The target is protein GrpE from Streptomyces.

Target sequence: MQRDRLAIREIAVANVLSGLLPVLDAIDRAREHGEVTGGLKAVADVLENHLAGLGLETVGMPGEPFDPTRHEAVTHELSDTVQQPTCATVLRRGYRVGDQLLRPAQVSVAEPPDRETSQQPPSHPA

Starting binder: DDDDDDDDEIRKIIRYAEQLATQLLIIVDALDNSKDEDGFEKAKRIVDKLMREYSEVIEELLS

Predicted structure:
Amino acid sequence: MQRDRLAIREIAVANVLSGLLPVLDAIDRAREHGEVTGGLKAVADVLENHLAGLGLETVGMPGEPFDPTRHEAVTHELSDTVQQPTCATVLRRGYRVGDQLLRPAQVSVAEPPDRETSQQPPSHPA
Amino acid sequence: DDDDDDDDEIRKIIRYAEQLATQLLIIVDALDNSKDEDGFEKAKRIVDKLMREYSEVIEELLS
């Protein structure tokens, strides 16, 4: 197999798989409404089983450490319950195939407060 | 050398995969608007067929 063809094919595979992500997002929206039951669930299962067989994996899970190589922070919040920047909510799932990230997860990030929150009080002009 | 012909073939394969993805999206969106049980069973068969074709496309691109 020629090197140029392998590189082009890997890019083509990533582009092709990325074209299916809107379909998965449509299913995710239906799940948020509680509407993935019965027949729609069966259709979603067929689609997702095929994609898993191709090596497609989800990226982004609530509670995992924030990693800027895998996640895109959409919002930030302070939290006393985390020790490091952590994905609080997954707003849109990311996906990868093998080592290749097709898109990052969009997440809200919970961050610990600064140990020394700005400890200098501002001067009052009054 | 025949690299230009391979590029054309890869473009055709990608375009076919995009058409399959479009059909899949249309089917999923139509299921949101339908309560017909016969429609769900037909959609399941169509999605399974499209995903088999899609998988063949991916396998061709990889090998």
């Amino acid at each position: 197999m020629q090197r140029d063809r392998l590189a082009i094919r890997e890019i083509a595979v990533a582009n092709v798989l990325s074209g299916l992500l809107p379909v998965l997002d449509a299913i995710d929206r239906a799940r948020e409404h509680g509407e993935v039951t019965g027949g729609l669930k069966a259709v979603a299962d067929v689609l997702e089983n095929h994609l898993a067989g191709l090596g497609l994996e989800t990226v982004g899970m609530p509670g995992e450490p924030f990693d800027p190589t895998r996640h895109e922070a959409v919002t930030h919040e302070l939290s006393d319950t985390v020790q490091q920047p952590t994905c609080a909510t997954v707003l849109r799932r990311g996906y990868r195939v093998g080592d290749q990230l097709l898109r990052p997860a969009q997440v809200s990030v919970a961050e610990p407060p600064d140990r020394e929150t700005s400890q200098q009080p501002p001067s009052h002009p009054a | 050398d025949d690299d230009d012909d391979d590029d054309d073939e890869i473009r055709k394969i990608i375009r076919y995969a995009e058409q399959l993805a479009t059909q899949l999206l249309i089917i999923v969106d139509a299921l949101d608007n339908s309560k017909d049980e016969d429609g769900f069973e037909k959609a399941k068969r169509i999605v399974d067929k499209l995903m088999r074709e899609y998988s063949e496309v991916i396998e061709e691109l990889l090998s």

All structures and binding effects here are predicted by computation, and none is measured experimentally.

## Variant 1

Binder Leu31 rests against target Leu40 and Val43, and binder Phe40 against target Gly39. What follows from changing leucine 31 to methionine and phenylalanine 40 to tyrosine?

Prediction: The modelled interface deteriorates, with no reliable placement of the binder. Added flexibility or polarity may suit this nonpolar patch poorly. The starting design remains the parent, the best design so far.

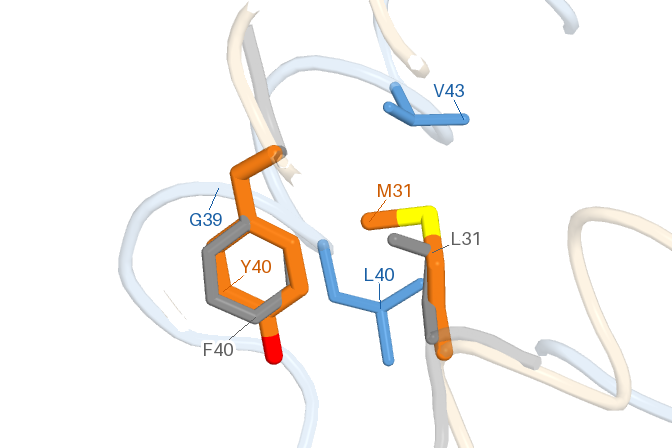
Phenylalanine 40 to tyrosine and leucine 31 to methionine near target Gly39, Leu40 and Val43, with old side chains gray, new ones orange and target residues blue. Each close-up shows one of several predicted models, with close polar atoms joined by dashes; only those that persist from model to model count as bonds in the text.

## Variant 2

Binder Lys44 and Asp48 touch target Val46, Asp48 hydrogen-bonds to target His50, and binder Ile58 meets target Val13, Val16, Leu17 and Leu54. What about lysine 44 to methionine, aspartate 48 to leucine and isoleucine 58 to leucine?

Prediction: The predicted effect is strongly negative, leaving the binder's position uncertain. Leucine cannot make Asp48's hydrogen bond, one possible cause. The parent stays.

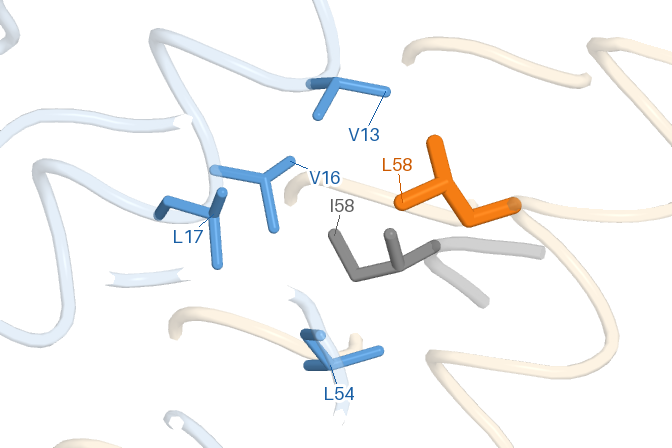
Isoleucine 58 to leucine, overlaid on the parent's pose, beside target Val13, Val16, Leu17 and Leu54.

## Variant 3

Binder Leu24 contacts target Val23, while binder Val28 grazes target Val23, Ala26 and Ile27. How do leucine 24 to arginine and valine 28 to tryptophan fare?

Prediction: This variant is predicted to bind much worse and is dropped. No dependable arrangement emerges, perhaps because arginine brings charge onto a hydrophobic surface.

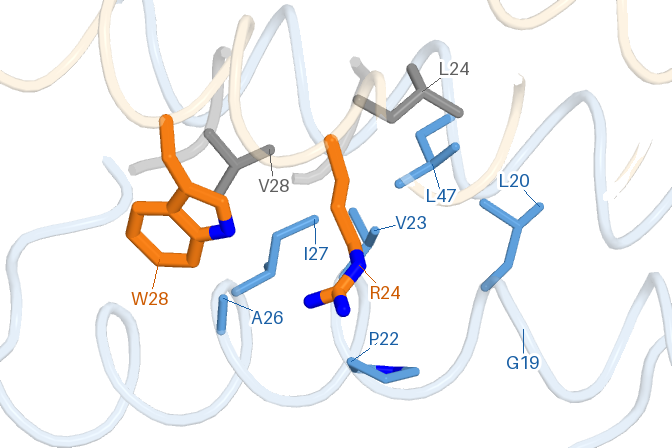
Leucine 24 to arginine and valine 28 to tryptophan, overlaid on the parent's pose, near target Leu20, Val23, Ala26 and Ile27.

## Variant 4

Binder Asp7 has no lasting target contact, and binder Ile14 touches target Ala12 and Val16. What comes of aspartate 7 to glutamate and isoleucine 14 to valine?

Prediction: The modelled interface improves, making this the parent. Glu7 brushes target Ile8, and the smaller Val14 keeps only the Val16 contact. These contacts do not explain the gain.

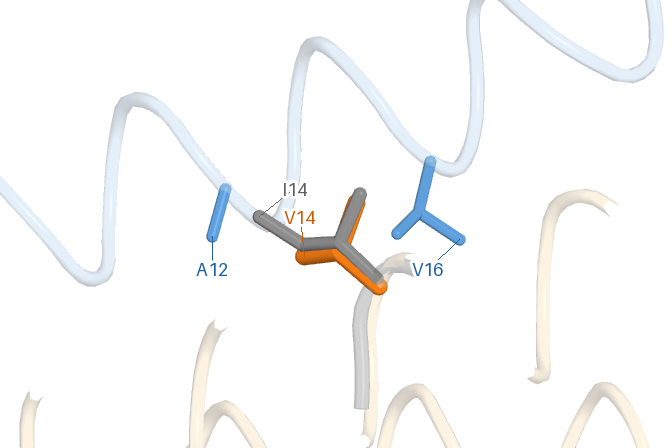
Isoleucine 14 to valine beside target Ala12 and Val16.

## Variant 5

Binder Glu7, Leu24 and Phe40 lie by target Ile8, Val23 and Gly39, respectively. What happens with glutamate 7 to asparagine, leucine 24 to phenylalanine and phenylalanine 40 to glutamate?

Prediction: The predicted effect is negative, with no trustworthy pose, so the parent stands. Glycine leaves room for a ring to lie close, and a charged glutamate may be a poor replacement, though the other substitutions could also matter.

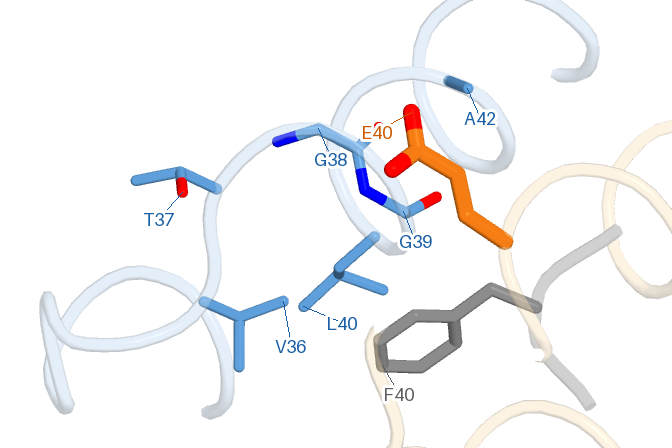
Phenylalanine 40 to glutamate, overlaid on the parent's pose, near target Gly39, Leu40 and Ala42.

## Variant 6

Binder Tyr54 hydrogen-bonds to the backbone of target Val16 and packs against target Val16, Leu17, Leu20 and Leu54. Binder Asp48 still engages target Val46 and His50. What if aspartate 48 goes to methionine and tyrosine 54 to methionine?

Prediction: The modelled interface deteriorates sharply, and the variant is discarded. Its placement is unresolved, plausibly because both hydrogen-bonding groups are gone.

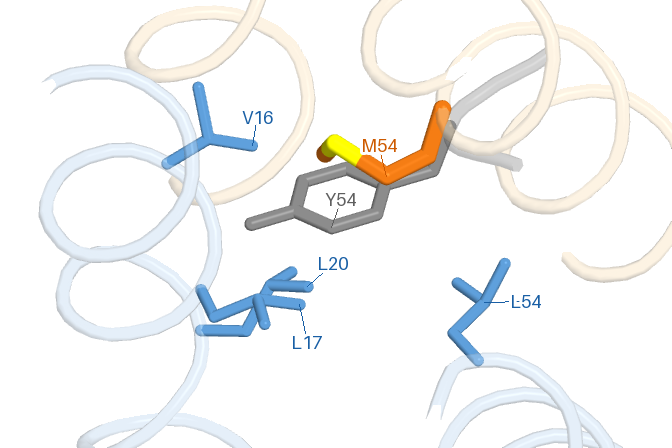
Tyrosine 54 to methionine among target Val16, Leu17, Leu20 and Leu54.

## Variant 7

Binder Ile58 sits against target Val16, Leu17 and Leu54. What does isoleucine 58 to glutamate do alone?

Prediction: The binder is predicted to bind far worse, without a credible pose. Burying a carboxylate among hydrocarbon side chains probably costs hydration with nothing in return. Ile58 stays.

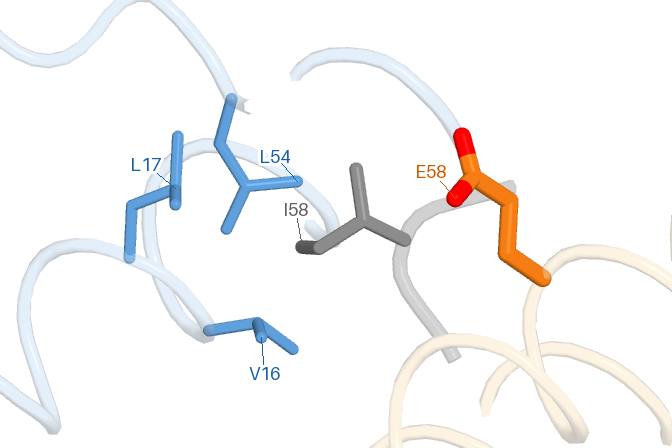
Isoleucine 58 to glutamate, overlaid on the parent's pose, facing target Val16, Leu17 and Leu54.

## Variant 8

Binder Asp3 forms a salt bridge with target Arg5, and binder Tyr54 spans target Val16, Leu17, Leu20 and Leu54. How about aspartate 3 to glutamate and tyrosine 54 to leucine?

Prediction: The predicted effect is negative, and neither is kept. Glu3 loses the salt bridge, while the binder's Leu54 touches only target Val16, without a hydrogen bond. Leucine likely lacks the reach this site needs, though either loss could contribute.

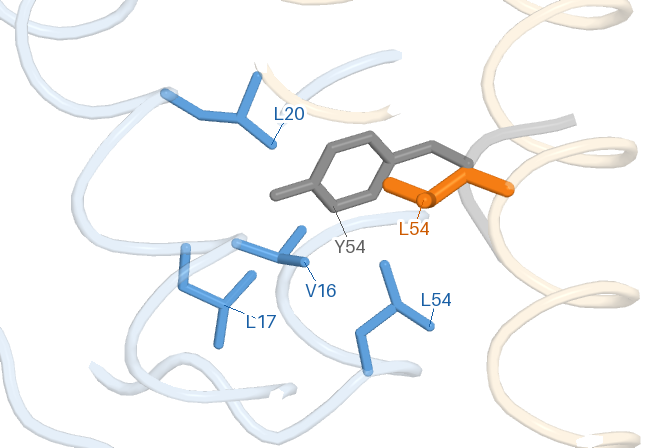
Tyrosine 54 to leucine near target Val16, Leu17, Leu20 and Leu54.

## Variant 9

Binder Leu61 covers target Ala12 and Val13. What is the effect of leucine 61 to glycine?

Prediction: The modelled interface deteriorates greatly and loses its well-defined pose. Glycine offers no side chain for packing and may also loosen the binder's second helix. The parent is retained.

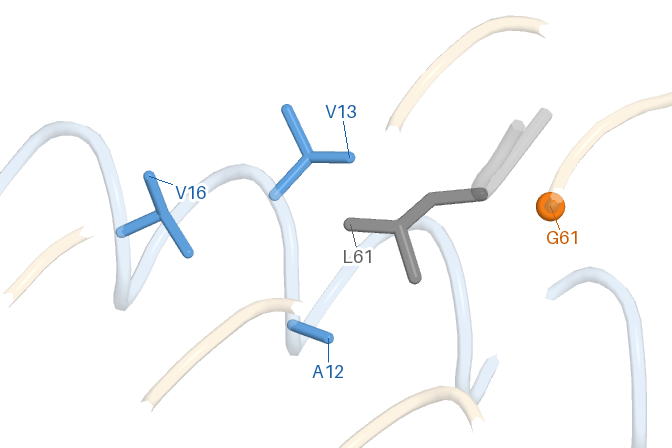
Leucine 61 to glycine near target Ala12, Val13 and Val16.

## Variant 10

Binder Val28 now contacts target Val23 and Ala26. How does valine 28 to tryptophan fare by itself?

Prediction: It is predicted to bind better and becomes the parent. Trp28 reaches target Ala26, Ile27, Val36, Leu40, Val43 and Ala44. This broad nonpolar coverage apparently outweighs contacts lost by binder Leu24 and Leu31, and it casts suspicion on Arg24 in variant 3.

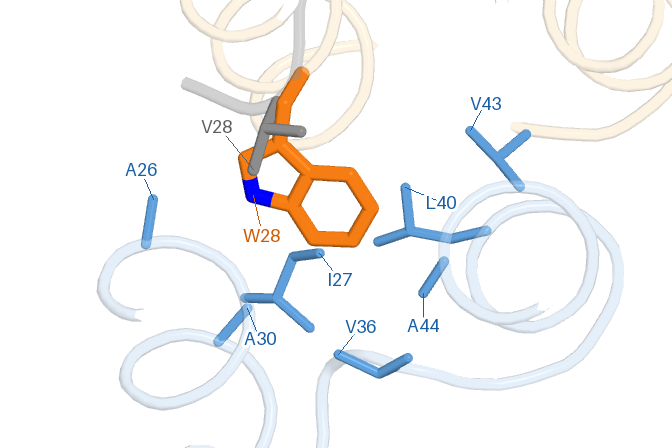
Valine 28 to tryptophan among target Ala26, Ile27, Val36, Leu40, Val43 and Ala44.

## Variant 11

Binder Trp28 fills that patch, and binder Met51 meets target Leu47, His50 and Leu51. What results from tryptophan 28 to valine with methionine 51 to leucine?

Prediction: The predicted effect is heavily negative, so the parent holds. Val28 touches only target Val23. The binder's Leu51 trades target Leu51 for Val46 and adds a backbone hydrogen bond with His50, while binder Lys44 and Asp48 lose Val46. Branched leucine may shift the second helix, but its role is not isolated.

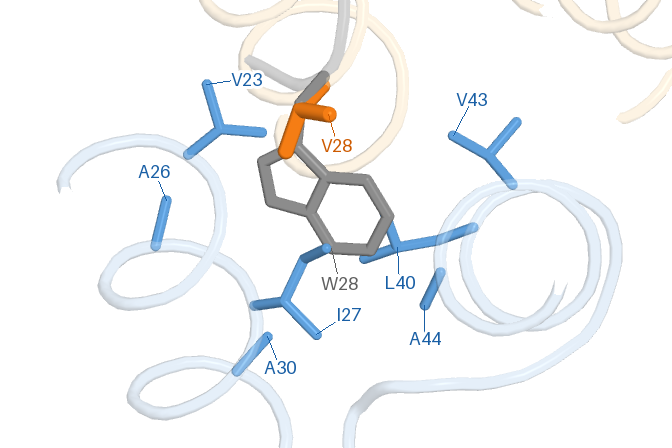
Tryptophan 28 to valine near target Val23, Ala26, Ile27 and Leu40.

## Variant 12

Binder Asp6 pairs with target Arg5, and binder Asp32 sits near the like-charged target Glu35. Binder Leu61 touches target Ala12 and Val13 and has a backbone hydrogen bond with Arg9. What of aspartate 6 to glutamate, aspartate 32 to isoleucine and leucine 61 to isoleucine?

Prediction: The modelled interface improves, and all three carry forward. Glu6 forms salt bridges with both target Arg5 and Arg9, Ile32 contacts target Leu40, and Ile61 adds packing against Arg9. Longer reach, relieved repulsion and extra packing may each help.

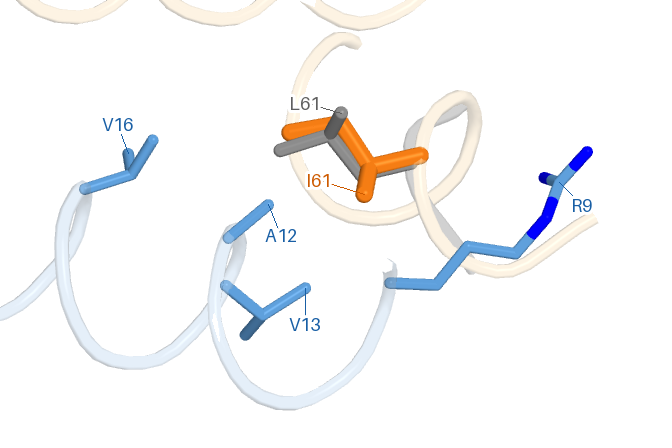
Leucine 61 to isoleucine beside target Arg9, Ala12, Val13 and Val16.

## Variant 13

Binder Lys35, in a loop, skims target Glu35. Binder Tyr54 retains its hydrogen bond and touches target Val16, Leu17 and Leu20. What follows from lysine 35 to leucine and tyrosine 54 to tryptophan?

Prediction: This pair is predicted to bind much worse, with no convincing pose, and is set aside. Tryptophan is bulkier and lacks tyrosine's hydroxyl, but losing lysine's charge near Glu35 could matter too.

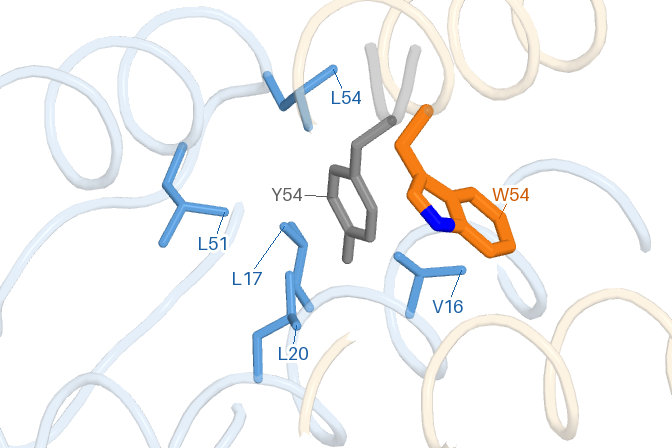
Tyrosine 54 to tryptophan near target Val16, Leu17, Leu20, Leu51 and Leu54.

## Variant 14

In the binder, loop residue Asp36 makes no steady target contact, and terminal Ser63 has a backbone hydrogen bond with target Arg9. What about aspartate 36 to proline and serine 63 to glutamine?

Prediction: The predicted effect is positive, giving a new parent. Pro36 stays clear of the target and Gln63 only grazes Arg9, so contacts offer no explanation. Proline might stiffen the loop.

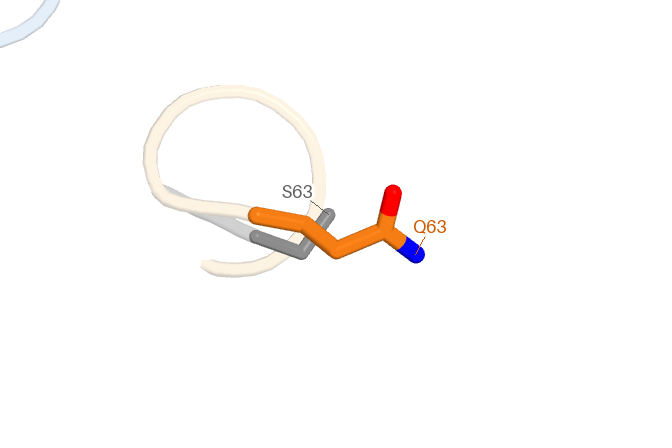
Serine 63 to glutamine, with no target residue close enough to draw.

## Variant 15

Binder Glu7 brushes target Ile8, and binder Trp28 still covers its broad nonpolar patch. How do glutamate 7 to leucine and tryptophan 28 to valine fare?

Prediction: The modelled interface improves, and both enter the parent. Leu7 hardly touches Ile8, and Val28 meets target Val23 and Ile27. Binder Ile32 gains target Ala26, while binder Glu6 and Ile10 gain packing against Arg9. Ile32, absent in variant 11, may make the large ring dispensable, though Leu7's share is unknown.

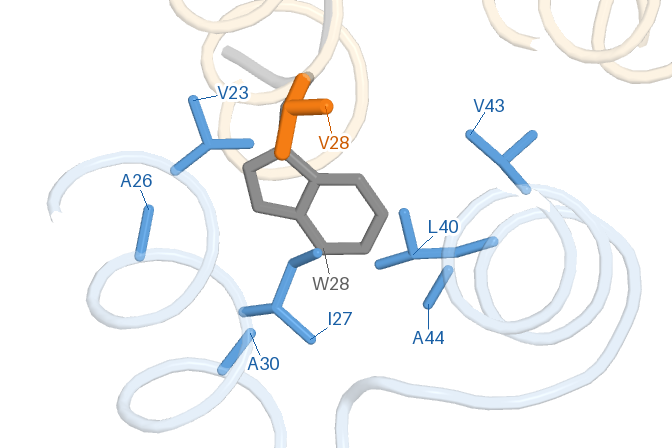
Tryptophan 28 to valine near target Val23, Ala26, Ile27 and Ala30.

## Variant 16

Binder Asp38 has no persistent target contact, and binder Lys44 lies along target Ala42, Val43 and Val46. What comes of aspartate 38 to alanine and lysine 44 to leucine?

Prediction: The variant is predicted to bind worse, and the parent stays. Ala38 remains away from the target and Leu44 keeps lysine's partners. Elsewhere some contacts form, but binder Leu31 loses target Leu40, Val47 loses target Leu47, and Glu6 loses packing against Arg9. The cause is unclear.

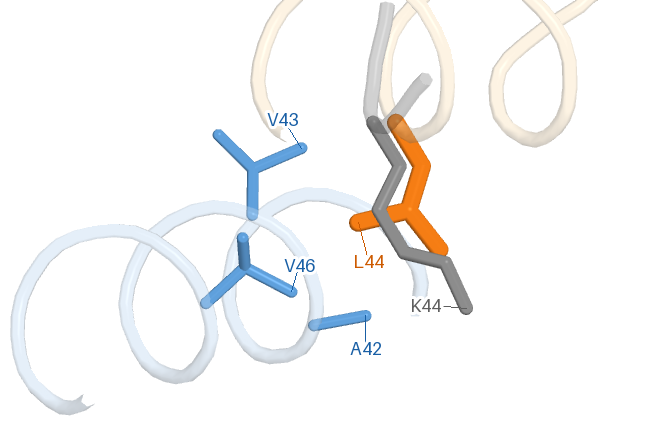
Lysine 44 to leucine beside target Ala42, Val43 and Val46.

## The resulting design

Variant 15 is the overall best, with a confidently modelled interface, and is predicted to bind far better than the start.

Final binder: DDDDDELDEIRKIVRYAEQLATQLLIIVDALINSKPEDGFEKAKRIVDKLMREYSEVIEEILQ

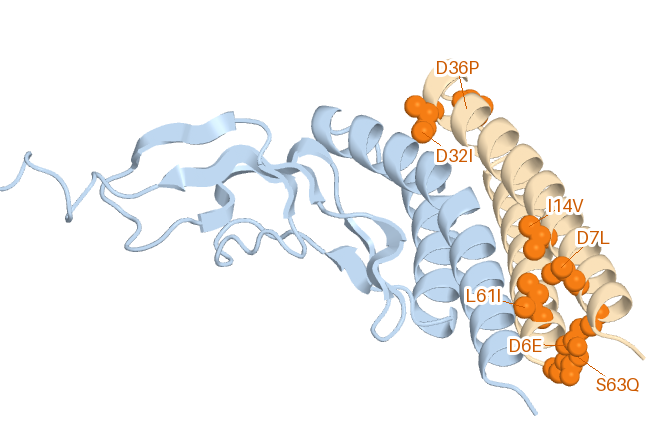
The final complex, with the target pale blue, the binder pale orange and side chains that differ from the start as orange spheres.

## What this target wants

The predictions favor nonpolar side chains along GrpE's hydrophobic helices: binder Val14, Leu24, Leu25, Val28, Leu31 and Ile32 on the first helix, and Phe40, Val47, Met51, Ile58 and Ile61 on the second. Position 28 accepts tryptophan or valine, apparently depending on its neighbors.

They also favor a few well-placed polar groups: binder Tyr54 bonding to the target's Val16 backbone, Asp48 to target His50, and Glu6 to target Arg5 and Arg9. Every variant replacing Tyr54 or Asp48 loses ground, although each carries other substitutions.

The clearest things to avoid are glutamate at binder position 58 and glycine at 61. More tentatively, the predictions disfavor charge at 24 or 40, leucine at 51, and an acidic residue at 32 beside target Glu35.